# Binding the helices and loops of a CoA-binding domain

The site on this CoA-binding domain-containing protein posed a problem of mixed chemistry. Aromatic and aliphatic side chains lay among charged residues and exposed backbone, so a binder had to cover nonpolar surface without stranding polar groups. All structures and binding effects described here were computed, not measured.

Target sequence: MNFKLFLDKKNVIAVVGASDNREKYGNIIYRDLRSSNYKVFPVNPKVEIVEGDKCYYTLSEIPIKVSVVNTVVPPFVTEQIVKECKELGIDKVWMQPGSESEKAIAFCKENGIDVIYENCIMTQRRLLEAEQETKTC

Starting binder, 92 residues: SEEEEEDEEWARFYQRQQRYWKRQKKEAKERIKEVKMKIKERAEEGEEEEVMKDMRQLRFLLAQLKFHEEQIKAIAREAAADAAARLLRRAR

Here is the predicted structure of the unmutated complex.
Amino acid sequence: MNFKLFLDKKNVIAVVGASDNREKYGNIIYRDLRSSNYKVFPVNPKVEIVEGDKCYYTLSEIPIKVSVVNTVVPPFVTEQIVKECKELGIDKVWMQPGSESEKAIAFCKENGIDVIYENCIMTQRRLLEAEQETKTC
Amino acid sequence: SEEEEEDEEWARFYQRQQRYWKRQKKEAKERIKEVKMKIKERAEEGEEEEVMKDMRQLRFLLAQLKFHEEQIKAIAREAAADAAARLLRRAR
Repeated sequence: MNFKLFLDKKNVIAVVGASDNREKYGNIIYRDLRSSNYKVFPVNPKVEIVEGDKCYYTLSEIPIKVSVVNTVVPPFVTEQIVKECKELGIDKVWMQPGSESEKAIAFCKENGIDVIYENCIMTQRRLLEAEQETKTC
Repeated sequence: SEEEEEDEEWARFYQRQQRYWKRQKKEAKERIKEVKMKIKERAEEGEEEEVMKDMRQLRFLLAQLKFHEEQIKAIAREAAADAAARLLRRAR
């Protein structure tokens, strides 16, 4: 899996399943990425505002091109989201642990969408940043 | 029913997250143990530069372990709250 490709700061990330409840995993992920200087957008059809930012109903409503979609939803929702990614030309999907299904992964691979699964984006970001700090000494 | 299937999908989602984070915690504990043993051995051999690198790695691993433990607690609370909300919805 190519973590560096997905974690490049030039990526625009959408968090599908972001939440306005600070105790929920979707909120924790959103805050983690935002505080780490990523351009990140929350997507959740049931929420209007996340951490003071506009929350979008769908990926297509986001006003700039998204390059990475991070899903933090059950697999049946992820299966719908990857179809949207194909339609929108989004070529990177990061399925948080528990969000993946064999169907969704296969769909990504068949349609030229780079996919990460079974890995938390927060953990891999921390690992990458720690690695970079030791190398720049 | 579709509602029951979706409720089961959400429950499985939380269960799979819990399994993931518990595995990460276990792996971090094992790695911490290994690094601590390396530090002891290298310190006894006078490898000061390598010990300094190992100490930085240990600090990072300890932070990761704490992070994993926080996620386990957060997912447990979220799962409990979701289960309660689904029960209330069905009791209407």

The binder's first helix lay along target Tyr25, Phe76 and the loops around Pro74, Gly98 and Cys120. Its second helix met the target helix spanning Met122 to Ala130, and also reached Lys24 and Tyr25. Each mutant was made from, and compared with, the best design so far, called the reference.

## The two binder helices

Relative to the starting reference, swapping arginine 16 to leucine and phenylalanine 67 to proline made the predicted interaction much weaker. Leu16 still touched target Gly98 but lost arginine's salt bridge and backbone hydrogen bond to Glu100. Pro67 gave up phenylalanine's packing against target Met122 and Arg126, and proline also tends to disrupt helices. Either swap could have been responsible.

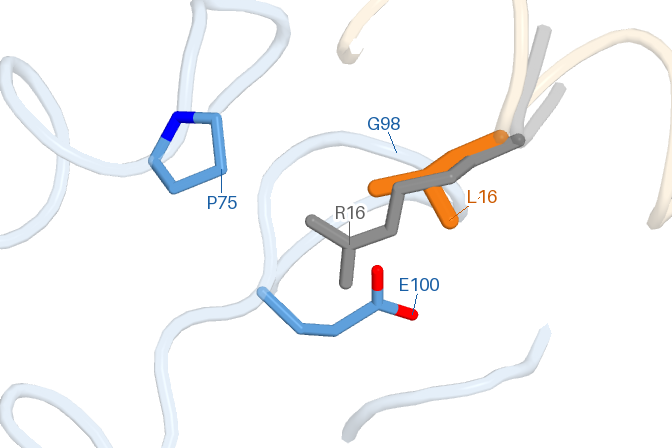
Arginine 16 (gray) to leucine (orange), with target Pro75, Gly98 and Glu100 in blue. In every panel, a dashed line is a polar contact in that particular model; only those that persist from model to model count as bonds in the text.

The predicted outcome for phenylalanine 60 to glutamine with phenylalanine 67 to leucine was a loss. Gln60 kept target Ala130 but let go of Arg126 and Leu127, while Leu67 retained Arg126 and traded Met122 for Thr123. Removing both rings plausibly left this target helix less well covered.

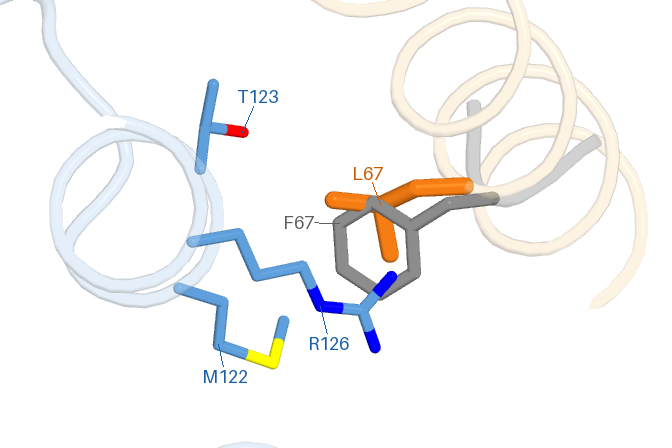
Phenylalanine 67 to leucine, beside target Met122, Thr123 and Arg126.

The aspartate 82 to asparagine mutant was modelled to bind about as tightly as the reference. Neither side chain made steady contact with the target, which probably explained why removing the charge mattered little. A salt bridge appeared between binder Arg77 and target Glu23, without evident benefit.

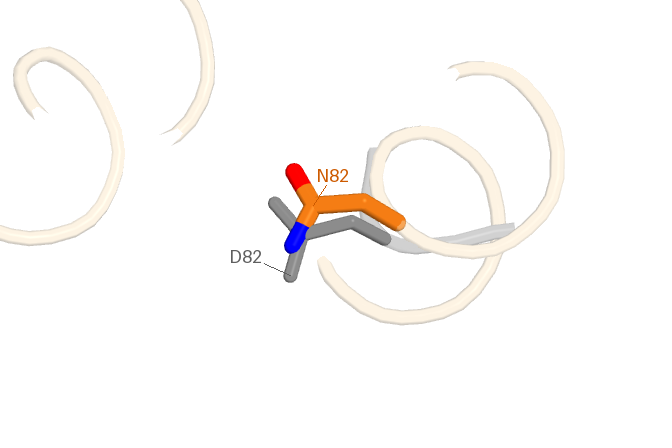
Aspartate 82 to asparagine, with no target residue near enough to draw.

Glutamine 17 to lysine made the binder inferior to the reference in predicted binding. Both side chains rested against target Tyr25, so the contacts did not explain the loss. One possibility was the cost of partly burying a positive charge.

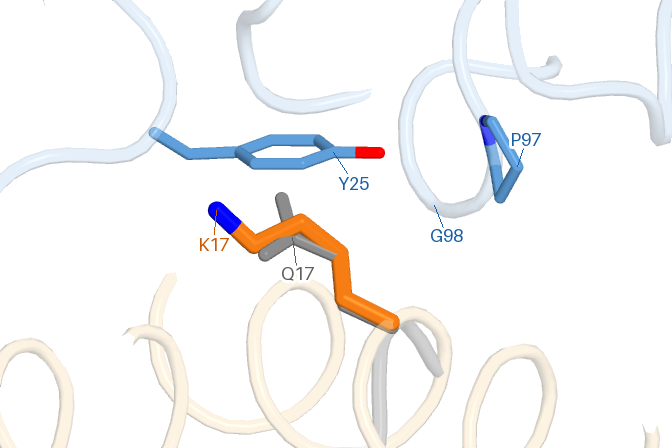
Glutamine 17 to lysine, near target Tyr25, Pro97 and Gly98.

Phenylalanine 60 to isoleucine left predicted binding about where it was. Ile60 touched only target Ala130, but binder Gln64 picked up the vacated Leu127, and binder Arg16 gained a hydrogen bond to the Gly98 backbone. The ring at position 60 therefore seemed dispensable. None of these mutants displaced the starting design.

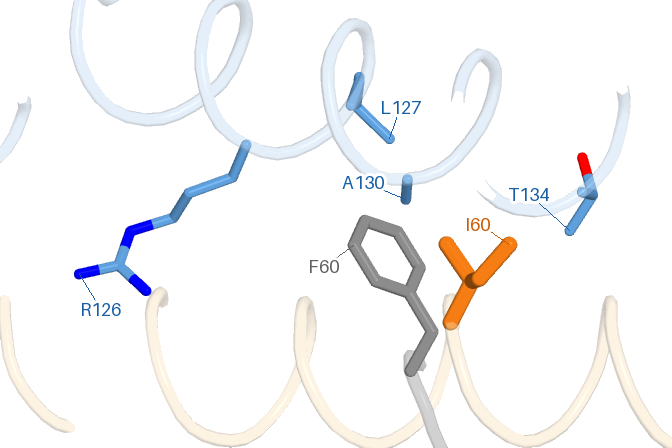
Phenylalanine 60 to isoleucine, alongside target Arg126, Leu127, Ala130 and Thr134.

## Around target Tyr25

Tryptophan 21 to phenylalanine made the predicted interaction stronger. Phe21 kept the packing against target Tyr25 and Cys120, although it could not make tryptophan's hydrogen bond to Tyr25. Elsewhere, binder Tyr20 reached target Glu118, and binder Gln64 and His68 formed hydrogen bonds to Arg126 and Thr123, respectively. The smaller ring may have let both helices settle more snugly. This mutant became the reference.

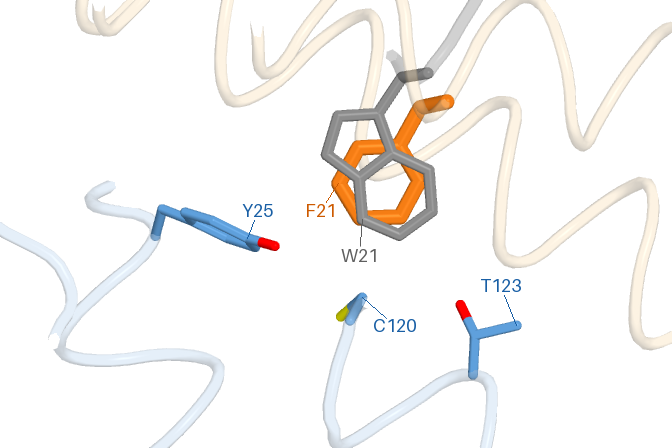
Tryptophan 21 to phenylalanine, among target Tyr25, Cys120 and Thr123.

For phenylalanine 21 to valine, the computed outcome was a large loss. Val21 only grazed target Tyr25 and no longer reached Cys120, and binder His68 lost its hydrogen bond to Thr123. A short, branched side chain apparently could not fill the space that either aromatic residue had occupied.

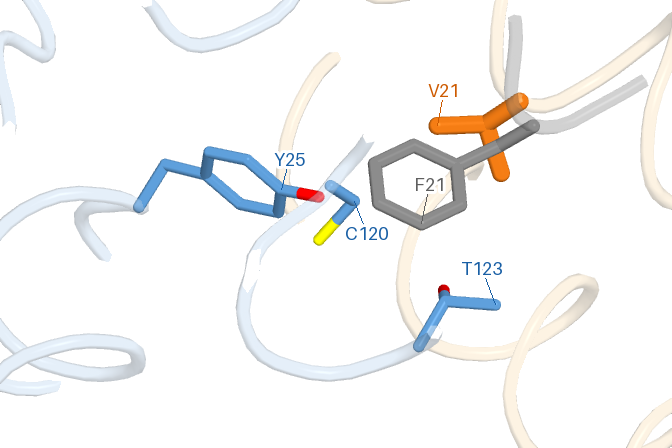
Phenylalanine 21 to valine, with target Tyr25, Cys120 and Thr123.

The glutamine 17 to serine mutant was predicted to bind about as tightly as the reference, and was not kept. Ser17 left target Tyr25 and instead formed a hydrogen bond to the Pro97 backbone, while binder Phe13 gained contact with Tyr25. These new contacts may have offset the missing one.

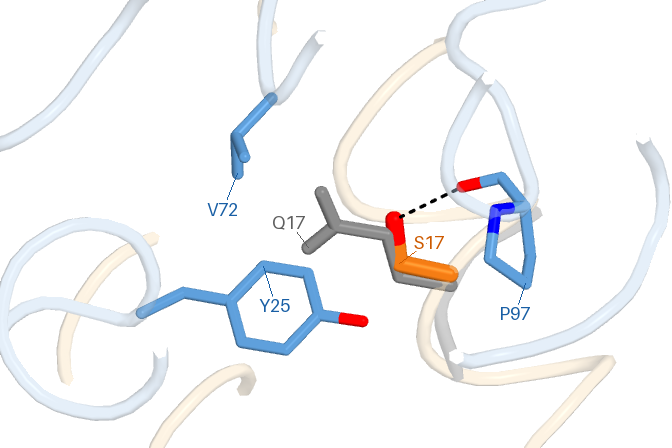
Glutamine 17 to serine, near target Tyr25, Val72 and Pro97.

## The target's helix and loops

Phenylalanine 67 to alanine made the binder far inferior to the reference in modelled binding. The methyl group lost target Met122 and scarcely reached Arg126, and the hydrogen bonds from binder Gln64 and His68 disappeared. Because alanine suits helices, missing packing was a likelier cause than a disturbed backbone.

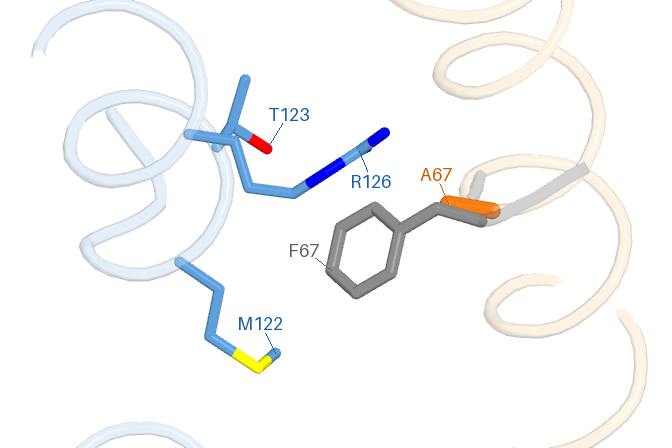
Phenylalanine 67 to alanine, opposite target Met122, Thr123 and Arg126.

Phenylalanine 13 to tryptophan shifted predicted binding in a strongly unfavorable direction. Trp13 kept target Val72, Val73 and Gly98 but exchanged Pro74 for Ser99. Binder His68 still touched Thr123, now without a hydrogen bond. These modest changes did not fully explain so large a loss, though the bulkier ring may have fitted poorly between the loops.

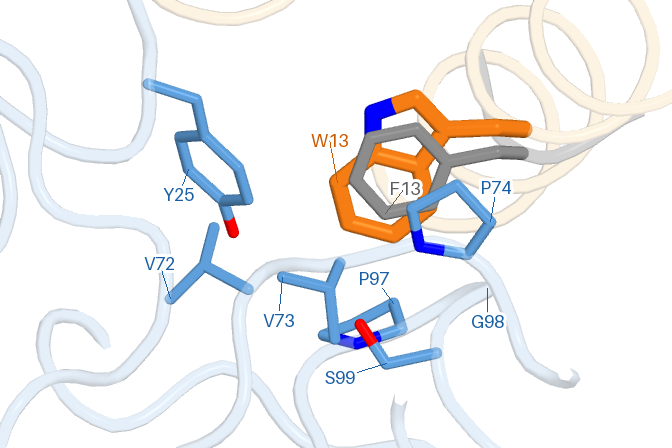
Phenylalanine 13 to tryptophan, amid target Tyr25, Val72 to Pro74, and Pro97 to Ser99.

## The binder's second helix

Methionine 52 to arginine, together with glutamine 64 to methionine, strengthened the predicted interaction. Position 52 had no lasting target contact before or after. Gln64 had touched and hydrogen-bonded to target Arg126, whereas Met64 lay across Thr123, Arg126 and Leu127. A flexible, nonpolar chain plausibly suited that patch, but neither swap was tested alone. Both were carried into the new reference.

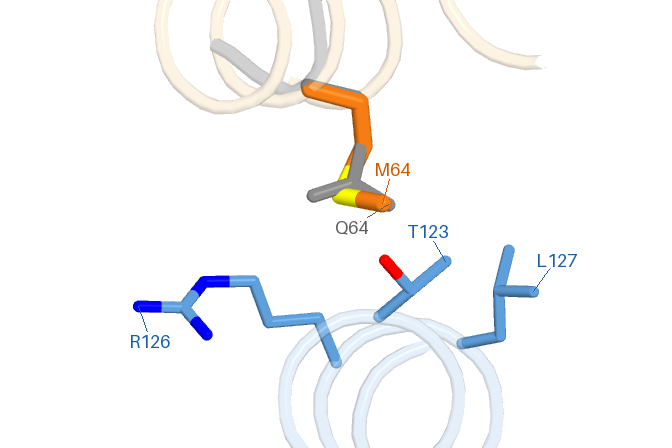
Glutamine 64 to methionine, beside target Thr123, Arg126 and Leu127.

The predicted outcome for phenylalanine 67 to tryptophan was a large loss. Trp67 kept target Met122 and Arg126 and added Thr123, but binder Met64 lost Leu127. The larger ring may have crowded the neighboring packing. Set beside the alanine mutant, this suggested that position 67 needed a close match in size.

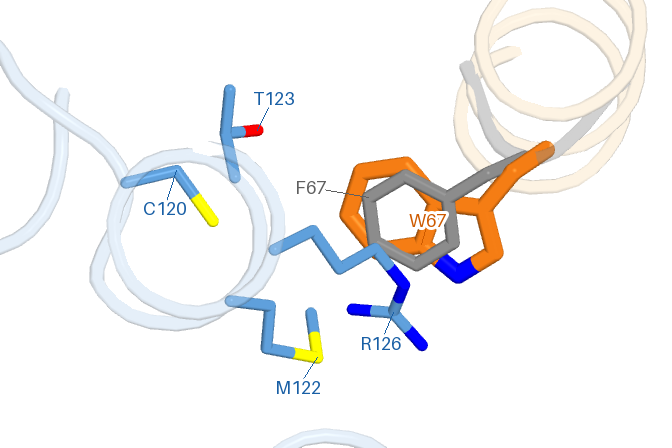
Phenylalanine 67 to tryptophan, with target Cys120, Met122, Thr123 and Arg126.

The arginine 56 to methionine mutant was computed to bind as tightly as the reference, which stayed unchanged. Neither residue engaged the target steadily, so the new nonpolar chain presumably had nothing there to cover.

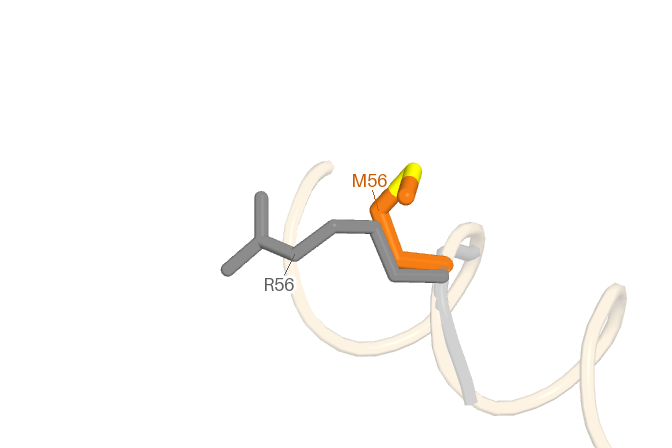
Arginine 56 to methionine, with no target residue close enough to show.

## Along the length of the interface

Glutamine 17 to methionine left the binder on par with the reference in predicted binding, and was not adopted. Met17 leaned on target Tyr25 as glutamine had. Binder Glu6 and Phe13 gained Phe76 and Ser99, respectively, while Met64 lost Leu127. Since glutamine, serine and methionine all served, lysine's charge seemed a likelier problem than its length.

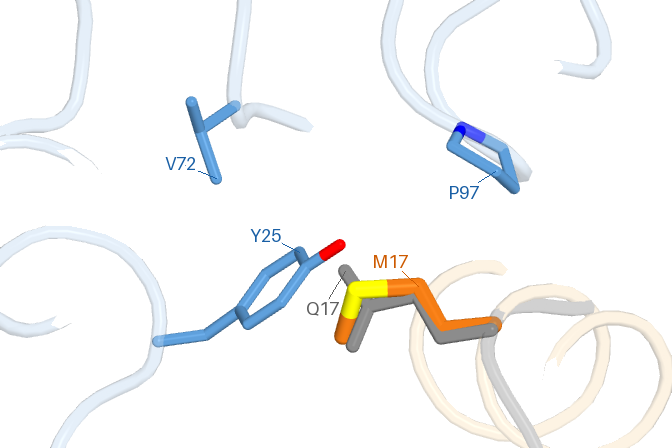
Glutamine 17 to methionine, near target Tyr25, Val72 and Pro97.

Phenylalanine 67 to histidine with isoleucine 75 to lysine shifted modelled binding sharply for the worse. His67 kept target Met122 and Arg126 and added a hydrogen bond to Thr123. Lys75 touched target Tyr25 as isoleucine had, while binder Met64 lost Leu127. Both swaps put polar groups where nonpolar ones had packed, perhaps at a cost in shedding water, but their effects could not be separated.

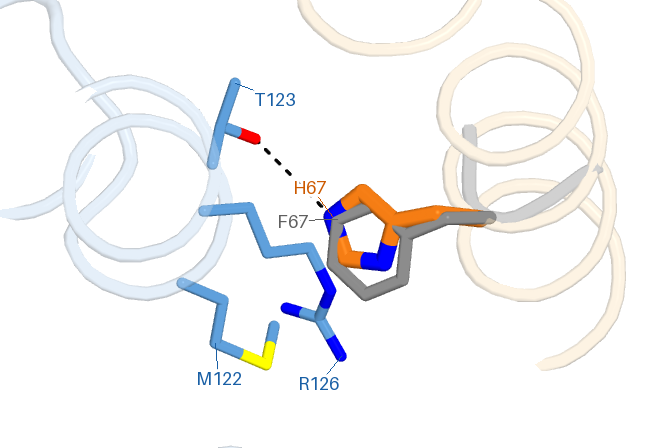
Phenylalanine 67 to histidine, facing target Met122, Thr123 and Arg126.

Tryptophan 10 to asparagine with glutamine 15 to glutamate made the predicted interaction neither stronger nor weaker. Asn10 only brushed target Pro74, where tryptophan had packed, and binder Glu9 lost Phe76. Position 15 made no steady contact in either form. This edge of the interface appeared to contribute little, and the reference was retained.

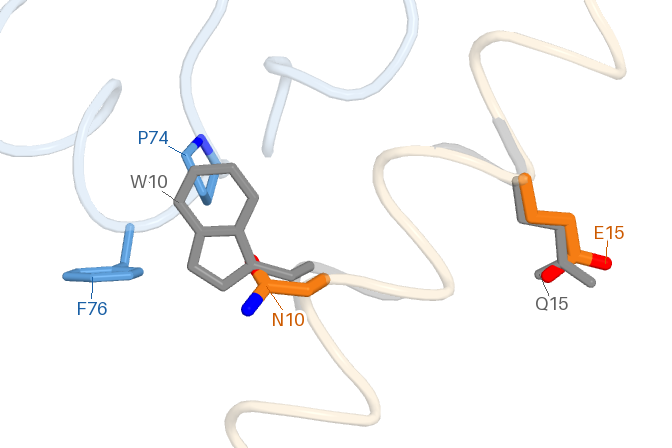
Tryptophan 10 to asparagine and glutamine 15 to glutamate, with target Pro74 and Phe76.

## What the target wanted from a binder

The best design combined tryptophan 21 to phenylalanine, methionine 52 to arginine and glutamine 64 to methionine. It was predicted to bind far better than the start, with a confidently modelled interface.

Final binder: SEEEEEDEEWARFYQRQQRYFKRQKKEAKERIKEVKMKIKERAEEGEEEEVRKDMRQLRFLLAMLKFHEEQIKAIAREAAADAAARLLRRAR

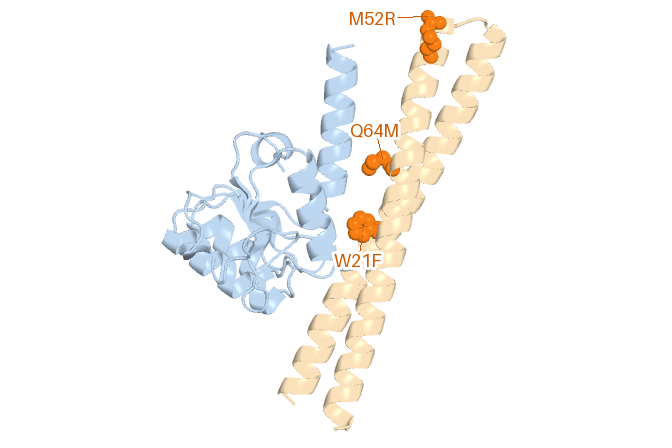
The final complex, with the target pale blue, the binder pale orange and side chains differing from the start as orange spheres.

The predictions favored phenylalanine at the binder positions that appeared to carry the interface: 13 against the target's Val72 and Gly98 loops, 21 against Tyr25 and Cys120, and 67 against Met122 and Arg126. Tryptophan did worse at each, and small side chains did much worse at 21 and 67. Methionine at 64, covering target Thr123, Arg126 and Leu127, was favored in company with Arg52.

Binder Arg16 and Ile75 were changed only in losing pairs, so keeping them was the cautious choice. Tyr20 and Glu78, both hydrogen-bonded to target backbone, went untested. Positions 10, 15, 56, 60 and 82 tolerated the substitutions that left predicted binding level, and position 17 accepted the neutral residues tried.

Overall, the predictions favored closely sized nonpolar side chains at the core, even at the price of a hydrogen bond. They argued against oversized rings, unfilled space and lysine at position 17 beside target Tyr25.